# Designing an antibody Fv against the At3g58240 MATH domain

The target is the MATH domain of Arabidopsis thaliana MATH domain and coiled-coil domain-containing protein At3g58240.

Target sequence: DNKFTWVIKNFCSVSPKPIYSDQFLIGGNKWHILAYSKKRDGHQFLCLDLELVDCEFLPSEWRKVVKVSFTVVNFFSKKLSRQIGLKHCFNKKERSKGGSLFHLSELTDKKSGFLVDGEVEIVAQI

Starting Fv, with heavy (HC) and light (LC) chains each numbered sequentially: VH: EVQLVQSGAEVKKPGESLKISCKGSGYTLTGNNSGWVRQMPGKGLEWMGIIFPNGIRKRYSPSFQGQVTISADKSITTAYLQWSSLKASDTAMYYCARMVEVDDTNVFALWGQGTLVTVSS VL: DIVMTQTPLSSPVTLGQPASISCRSSQSVVAADGNNRLSWLQQRPGQPPRLLIYEASNRLSGVPDRFSGSGAGTDFTLKISRVEAEDVGVYYCMQILQPPYTFGGGTKVEIK

Folding the sequences together gives this model.
Amino acid sequence: DNKFTWVIKNFCSVSPKPIYSDQFLIGGNKWHILAYSKKRDGHQFLCLDLELVDCEFLPSEWRKVVKVSFTVVNFFSKKLSRQIGLKHCFNKKERSKGGSLFHLSELTDKKSGFLVDGEVEIVAQI
Amino acid sequence: EVQLVQSGAEVKKPGESLKISCKGSGYTLTGNNSGWVRQMPGKGLEWMGIIFPNGIRKRYSPSFQGQVTISADKSITTAYLQWSSLKASDTAMYYCARMVEVDDTNVFALWGQGTLVTVSS
Amino acid sequence: DIVMTQTPLSSPVTLGQPASISCRSSQSVVAADGNNRLSWLQQRPGQPPRLLIYEASNRLSGVPDRFSGSGAGTDFTLKISRVEAEDVGVYYCMQILQPPYTFGGGTKVEIK
Repeated sequence: DNKFTWVIKNFCSVSPKPIYSDQFLIGGNKWHILAYSKKRDGHQFLCLDLELVDCEFLPSEWRKVVKVSFTVVNFFSKKLSRQIGLKHCFNKKERSKGGSLFHLSELTDKKSGFLVDGEVEIVAQI
Repeated sequence: EVQLVQSGAEVKKPGESLKISCKGSGYTLTGNNSGWVRQMPGKGLEWMGIIFPNGIRKRYSPSFQGQVTISADKSITTAYLQWSSLKASDTAMYYCARMVEVDDTNVFALWGQGTLVTVSS
Repeated sequence: DIVMTQTPLSSPVTLGQPASISCRSSQSVVAADGNNRLSWLQQRPGQPPRLLIYEASNRLSGVPDRFSGSGAGTDFTLKISRVEAEDVGVYYCMQILQPPYTFGGGTKVEIK
């Protein structure tokens, strides 16, 4: 299985301080997702990072090339879902990588199809 | 051909448990939201709740919260509706419905044939 | 919860004559993309519900063109231009903007 689903409860509380998903195993590696907001040009954005967990137990020159996509699920339509992909070489100096930027105003609109009872669904696929 | 097939009619006594099923066929049904609807004899349709594609996320109508459990298997090909202790007032027809994307929008286009549940002493 | 109110409760109709069913929601069912998250269902006697109209006005494939839906926001109408014997049954509006989804009380169409 190469997918992990994260339902973020009380999504309107997302802040610059990261919140963390549960840890999960994909491809023999333990991961978690970080979610936080970032202000840019007067707008608030959702940022999602993939982070490798327990990597201090790996050989000193370890590297892992990973292709990941993050999907913010739209309940009304798959076409309205937002997806971003990245490819990164994880290593001792760069254990975390993200770059997904998505307007928080869009996600927190109750009629947009992303927010259901204050919750948002994120799917990571590695 | 895509369809939903529900488990057969049940006759039960108050206090007994029951789990009924709704199995989807066809490749387009994998990962689609599944819902359950009650129709009491001679009455209209009542939405009970929905389970989302991953099987983790559920939403119940307030009158059904704590009264039933909605679940699904790992592949979300079969959805379930379950009572831990049936009451006579649970006597009704139960339908499953599944969201299908039609013209890029999710709608409840698929409905099961219904499962009649009769609870009497 | 969004309350759906249908009128009339019963619509006896002569074969070949039109029928009109009204549905009103307690709050707007318009999504951010401008689409109405409003469905119309048909339930023939002894049968499960069947989707007829989605997003207020779109007929599902295989639904006869005598069925049409209209309206927006909070007020919606289902029309049958010429009622046939097979149209006997109960018709429900349903909002799917937000859980819990809710149905109208139903309108029984019958031949008089």

All structures and outcomes here are computed, not measured, and real binding may differ.

## Design 1: HC E101L, LC P99K

HC E101, in CDR-H3, hydrogen-bonds to target S77 and the K78 backbone, while LC P99 rests against target V116. What do leucine and lysine do here?

Prediction: The design ranks worse, and the start remains the baseline. No reliable pose emerges. Leucine cannot make glutamate's side-chain hydrogen bonds, which may contribute.

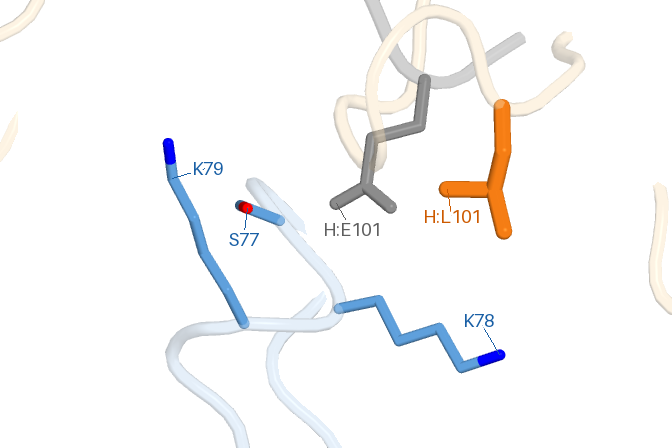
HC E101L beside target S77, K78 and K79, with the old side chain gray, the new one orange and target residues blue. The close-ups each come from a single predicted structure, whose polar contacts are dashed; the text counts only contacts that most of the models share.

## Design 2: HC N33F, LC R37F, LC Y101W

HC N33 grazes target F75, while LC R37 and Y101 lie against target F76 and F75, respectively. How do aromatic replacements fare?

Prediction: Predicted binding is reduced. The Fv cannot be placed with confidence; together, these rings may crowd the target's phenylalanines.

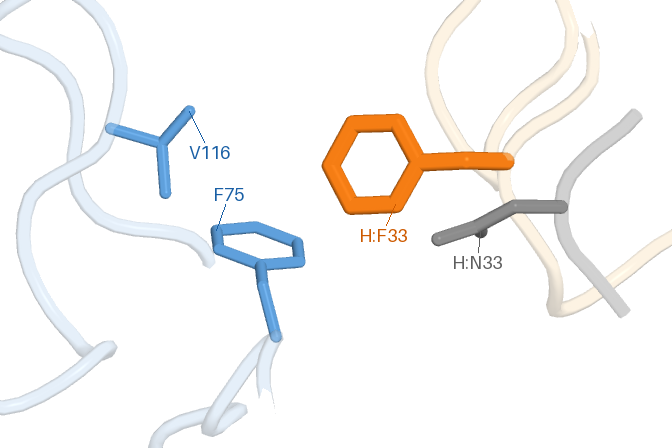
HC N33F with target F75 and V116.

## Design 3: HC G31E, HC N54S, LC D33N

HC G31, in CDR-H1, has no stable contact, HC N54 meets target T5, and LC D33 brushes target L80. What follows from these polar replacements?

Prediction: A predicted gain makes this the baseline. HC E31 now lies against target K78 and forms a salt bridge, while the other replacements keep the old contacts. Reaching that lysine plausibly helps, though its effect is not isolated.

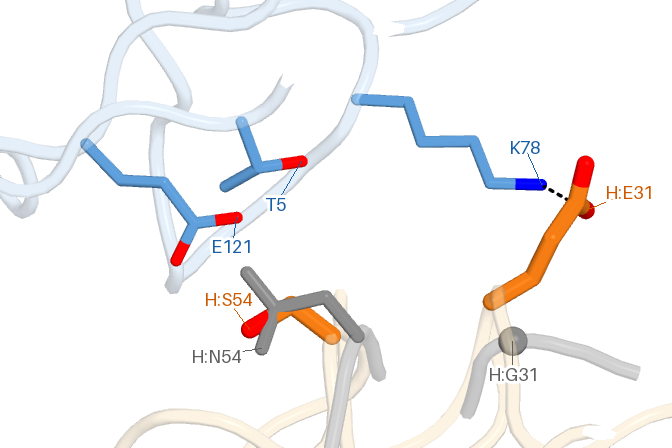
HC N54S and G31E with target T5, K78 and E121.

## Design 4: HC F52Q, LC A31L, LC A32L

HC F52, in CDR-H2, contacts target F75 and V116. In CDR-L1, LC A31 meets target F76, and LC A32 touches target S112 and shares a backbone hydrogen bond with K111. What happens with glutamine and leucines?

Prediction: There is a large predicted loss, and no dependable pose. Removing an aromatic ring from a hydrophobic patch could be costly, as could enlarging a residue so near the target backbone.

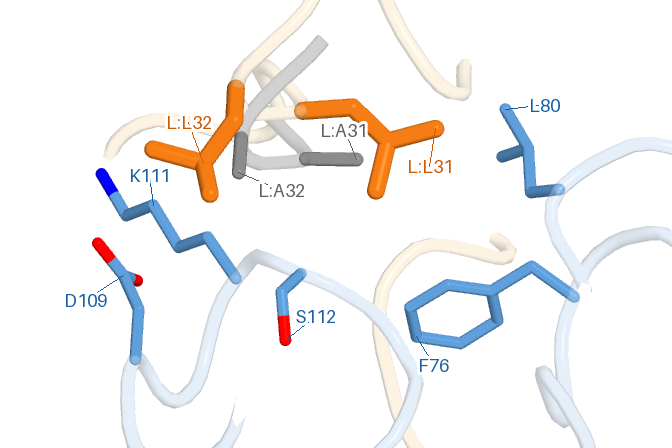
LC A31L and A32L with target F76, L80, D109, K111 and S112.

## Design 5: HC D104Y, LC A31F, LC R37L

HC D104 forms a salt bridge with target K79 and hydrogen-bonds through its backbone to target S77. LC A31 and R37 contact target F76. How does a more hydrophobic set compare?

Prediction: It ranks far worse. Its placement is uncertain, so the lost charge pairing and added bulk are only possible causes.

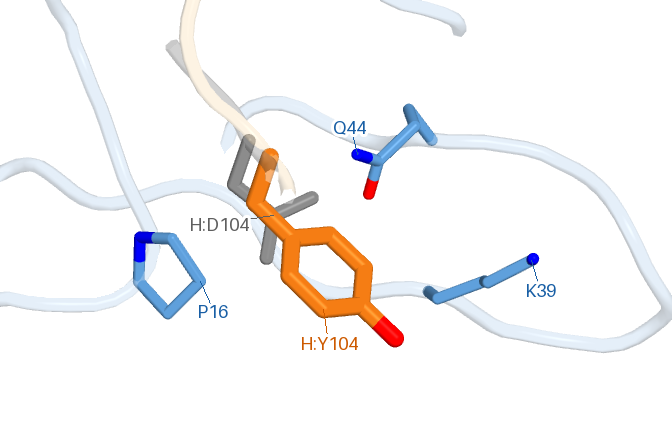
HC D104Y with target P16, K39 and Q44, the old binder superimposed on the new pose.

## Design 6: HC N32H, HC S54N, LC Y101L

In the baseline, HC N32 and LC Y101 lack stable contacts, and HC S54 touches target T5. What comes of restoring asparagine alongside histidine and leucine?

Prediction: The result is a predicted loss. HC H32 grazes target K78, HC N54 still meets T5, and LC L101 brushes target F75. HC R57 even gains hydrogen bonds to the target backbone, so the contacts do not explain the result.

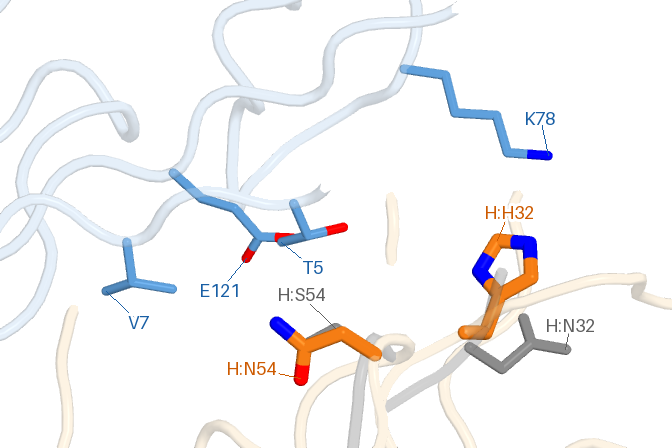
HC S54N and N32H with target T5, V7, K78 and E121.

## Design 7: HC I56W, LC P99E

HC I56 has no regular target partner, while LC P99, in CDR-L3, contacts target V116. Do tryptophan and glutamate shift the ranking?

Prediction: Predicted binding is essentially unchanged, and the baseline stays. Neither new residue holds a contact. Gains elsewhere, including a salt bridge from HC E101 to target K78, may offset the lost packing.

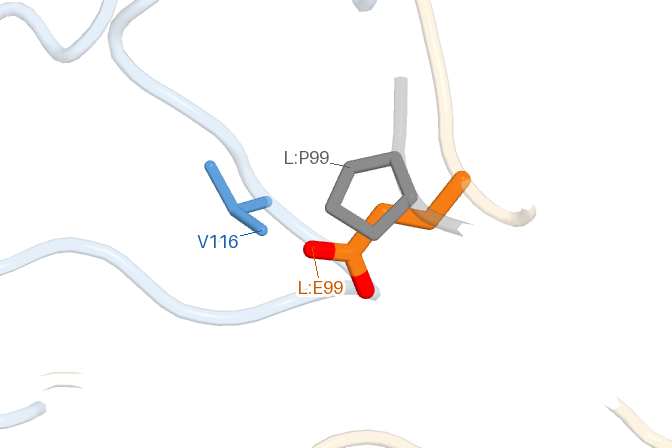
LC P99E with target V116.

## Design 8: HC E31W, HC F52I, LC V30E

HC E31 pairs with target K78, HC F52 contacts target F75 and V116, and LC V30 skims target K111. What does replacing them do?

Prediction: This design ranks worse. HC W31 loses target K78, HC I52 keeps only target F75, and LC E30 remains peripheral. HC E101 also stops packing against K78, so poorer coverage of that lysine and V116 may be responsible.

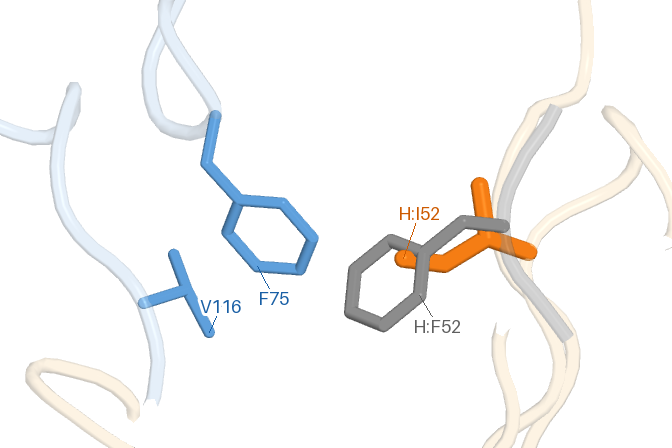
HC F52I with target F75 and V116.

## Design 9: LC A32S, LC P99L

LC A32 sits against target S112 and bonds backbone to backbone with K111, while LC P99 meets target V116. How do serine and leucine fare?

Prediction: Predicted binding is improved, and both enter the baseline. LC S32 adds hydrogen bonds to target D109 and the K111 and S112 backbones, whereas LC L99 only grazes V116. A small hydroxyl fitting among polar groups is the likelier explanation, though the replacements come together.

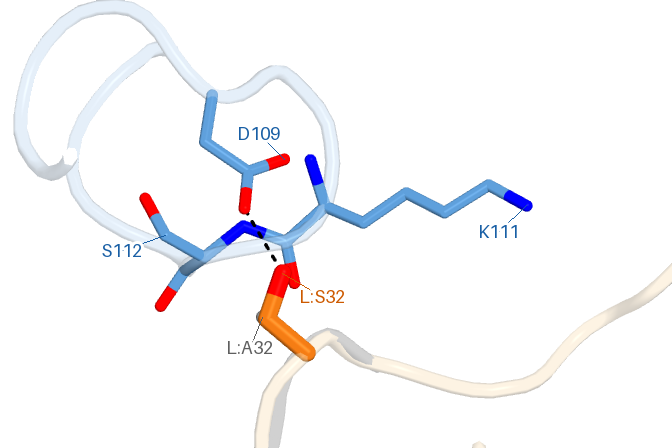
LC A32S with target D109, K111 and S112.

## Design 10: HC N33Y, LC R37M, LC Y101L

HC N33 lightly touches target F75, LC R37 lies against target F76, and LC Y101 has no persistent contact. What do tyrosine, methionine and leucine bring?

Prediction: The design ranks better and becomes the baseline. HC Y33, I50 and M99 now pack around target F75 in place of HC F52, with LC L101 at the fringe. LC M37 contacts target F76, whose backbone gains a hydrogen bond from HC T105. A ring beside F75 and a flexible, uncharged chain beside F76 may jointly suit this hydrophobic loop.

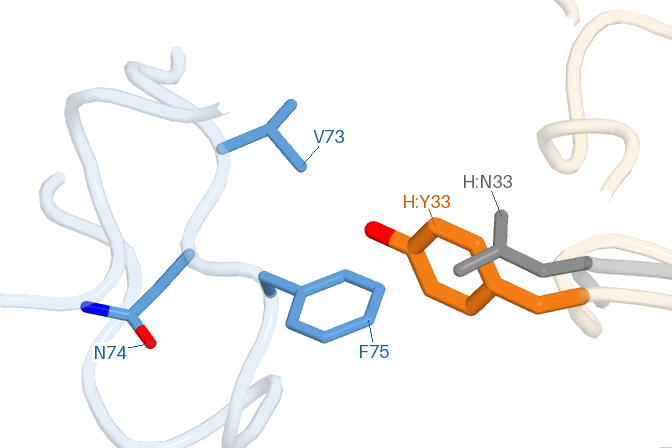
HC N33Y with target V73, N74 and F75.

## Design 11: HC T105S, LC N35K, LC A56G

HC T105 hydrogen-bonds to the target F76 backbone, while LC N35 and A56 have no lasting contacts. Does replacing them matter?

Prediction: The ranking is about level, so the baseline stands. HC S105 only brushes target F76 and S77, and the LC replacements remain unengaged. The threonine's hydrogen bond appears dispensable.

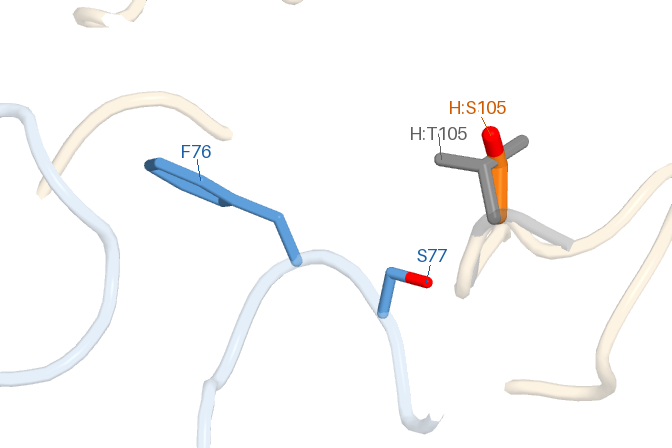
HC T105S with target F76 and S77.

## Design 12: HC N106L, LC S32Y, LC I96N

HC N106 hydrogen-bonds to the target backbone at F75 and F76. LC S32 bonds to target D109, K111 and S112, and LC I96 grazes target F75 and F76. What is the effect of replacing them?

Prediction: Predicted binding is reduced. HC L106 and LC Y32 pack against the target and keep their backbone-to-backbone bonds, but the side-chain hydrogen bonds vanish. LC N96 stays marginal. Added packing probably cannot make up for those polar contacts.

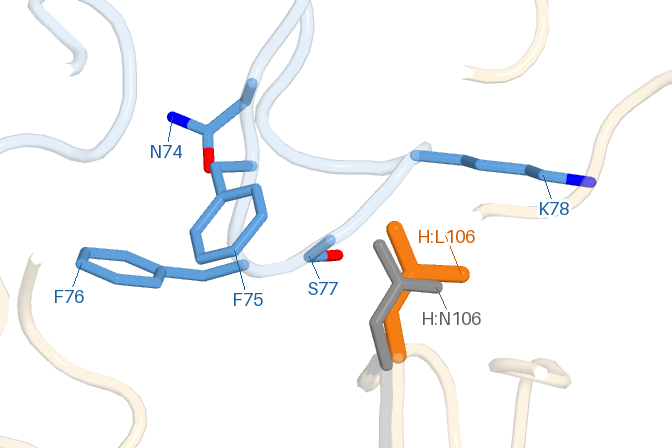
HC N106L with target N74 through K78.

## Design 13: HC E31Q, HC T105M, LC A31Q

HC E31 now forms salt bridges with target K3 and K78, while HC T105 and LC A31 contact target F76. How do glutamines and methionine compare?

Prediction: There is no clear predicted change, and none is kept. HC Q31 rests against target K78, HC M105 against F76 and S77, and LC Q31 against F76. Packing may compensate for lost polar contacts, suggesting that HC position 31 need not be charged.

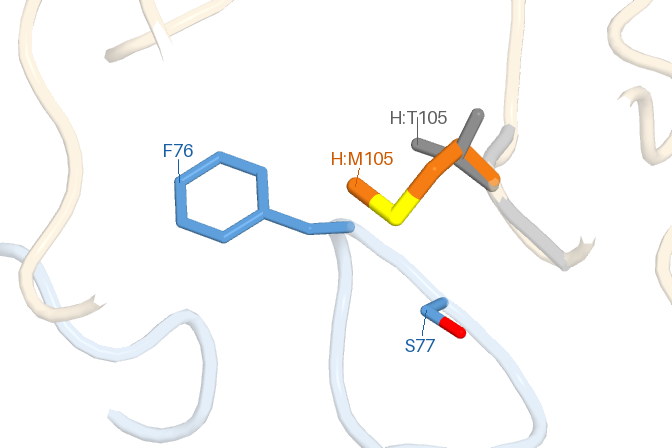
HC T105M with target F76 and S77.

## Design 14: HC Y33S, LC S32A, LC M37R

HC Y33 and LC M37 contact target F75 and F76, respectively, and LC S32 bonds to target D109, K111 and S112. What if the tyrosine shrinks and both LC positions revert?

Prediction: A predicted loss follows. HC S33 scarcely reaches F75, LC A32 lacks the hydroxyl's bonds, and LC R37 still meets F76. This supports roles for the ring and the LC hydroxyl without separating them.

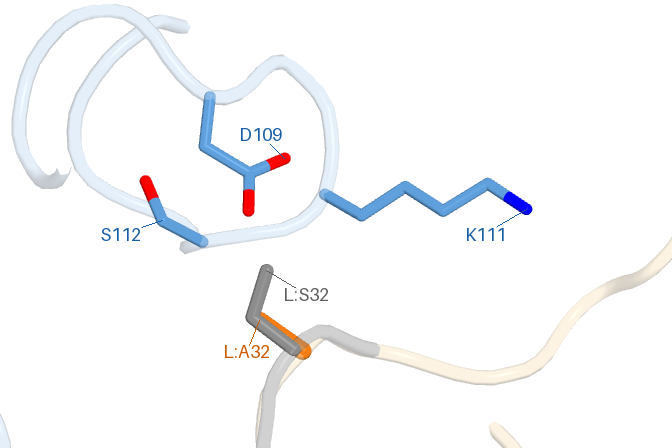
LC S32A with target D109, K111 and S112.

## Design 15: HC Y33D, LC S28N

HC Y33 lies against target F75, and LC S28 skims target K111. What do aspartate and asparagine do?

Prediction: The design ranks worse. HC D33 hardly touches F75, while LC N28 remains peripheral. A short, charged side chain is probably a poor partner for phenylalanine.

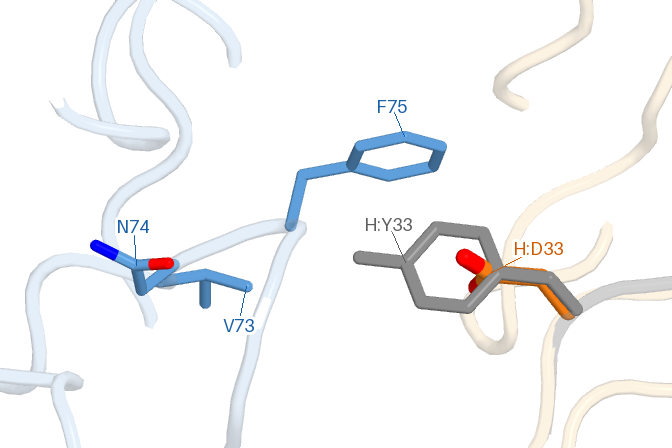
HC Y33D with target V73, N74 and F75.

## What the predictions favor

Design 10 is best overall, ranking far better than the start, with a moderately confident predicted interface. It carries HC G31E, N33Y and N54S, and LC A32S, D33N, R37M, P99L and Y101L.

Final sequence: VH: EVQLVQSGAEVKKPGESLKISCKGSGYTLTENYSGWVRQMPGKGLEWMGIIFPSGIRKRYSPSFQGQVTISADKSITTAYLQWSSLKASDTAMYYCARMVEVDDTNVFALWGQGTLVTVSS VL: DIVMTQTPLSSPVTLGQPASISCRSSQSVVASNGNNMLSWLQQRPGQPPRLLIYEASNRLSGVPDRFSGSGAGTDFTLKISRVEAEDVGVYYCMQILQLPLTFGGGTKVEIK

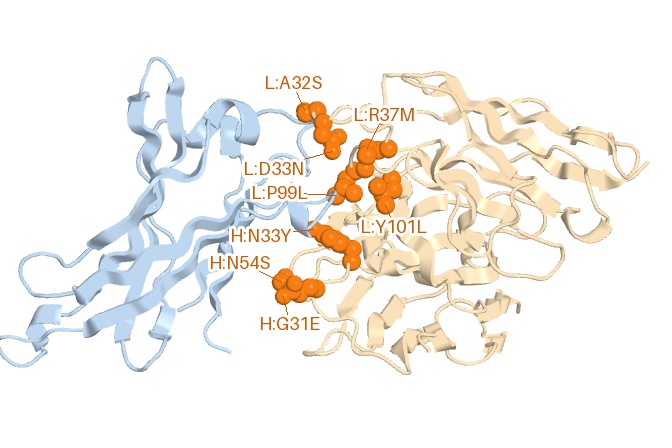
The final complex, with the target pale blue, the binder pale orange and side chains that differ from the start as orange spheres.

Because replacements come in groups, preferences at single positions are inferences. The predictions favor hydrophobic cover for the target's loop phenylalanines: HC Y33, I50 and M99 around F75, and LC A31 and M37 beside F76. Nearby, aromatic HC F52 and LC L99 cover target V116.

Around this core, they favor compact hydrogen-bonding side chains: HC N106 at the target F75 backbone, and LC S32 at target D109, K111 and S112. Acidic HC E101 and D104 meet target K78 and K79, and either glutamate or glutamine at HC position 31 reaches K78. HC R57 and R59 pair with the target's acidic D117, E119 and E121, although neither arginine is tested by replacement.

The predictions disfavor combinations that trade these polar contacts for hydrophobic bulk, enlarge LC position 32 beyond serine, remove the ring of HC Y33 or F52, or crowd several new aromatics around target F75 and F76.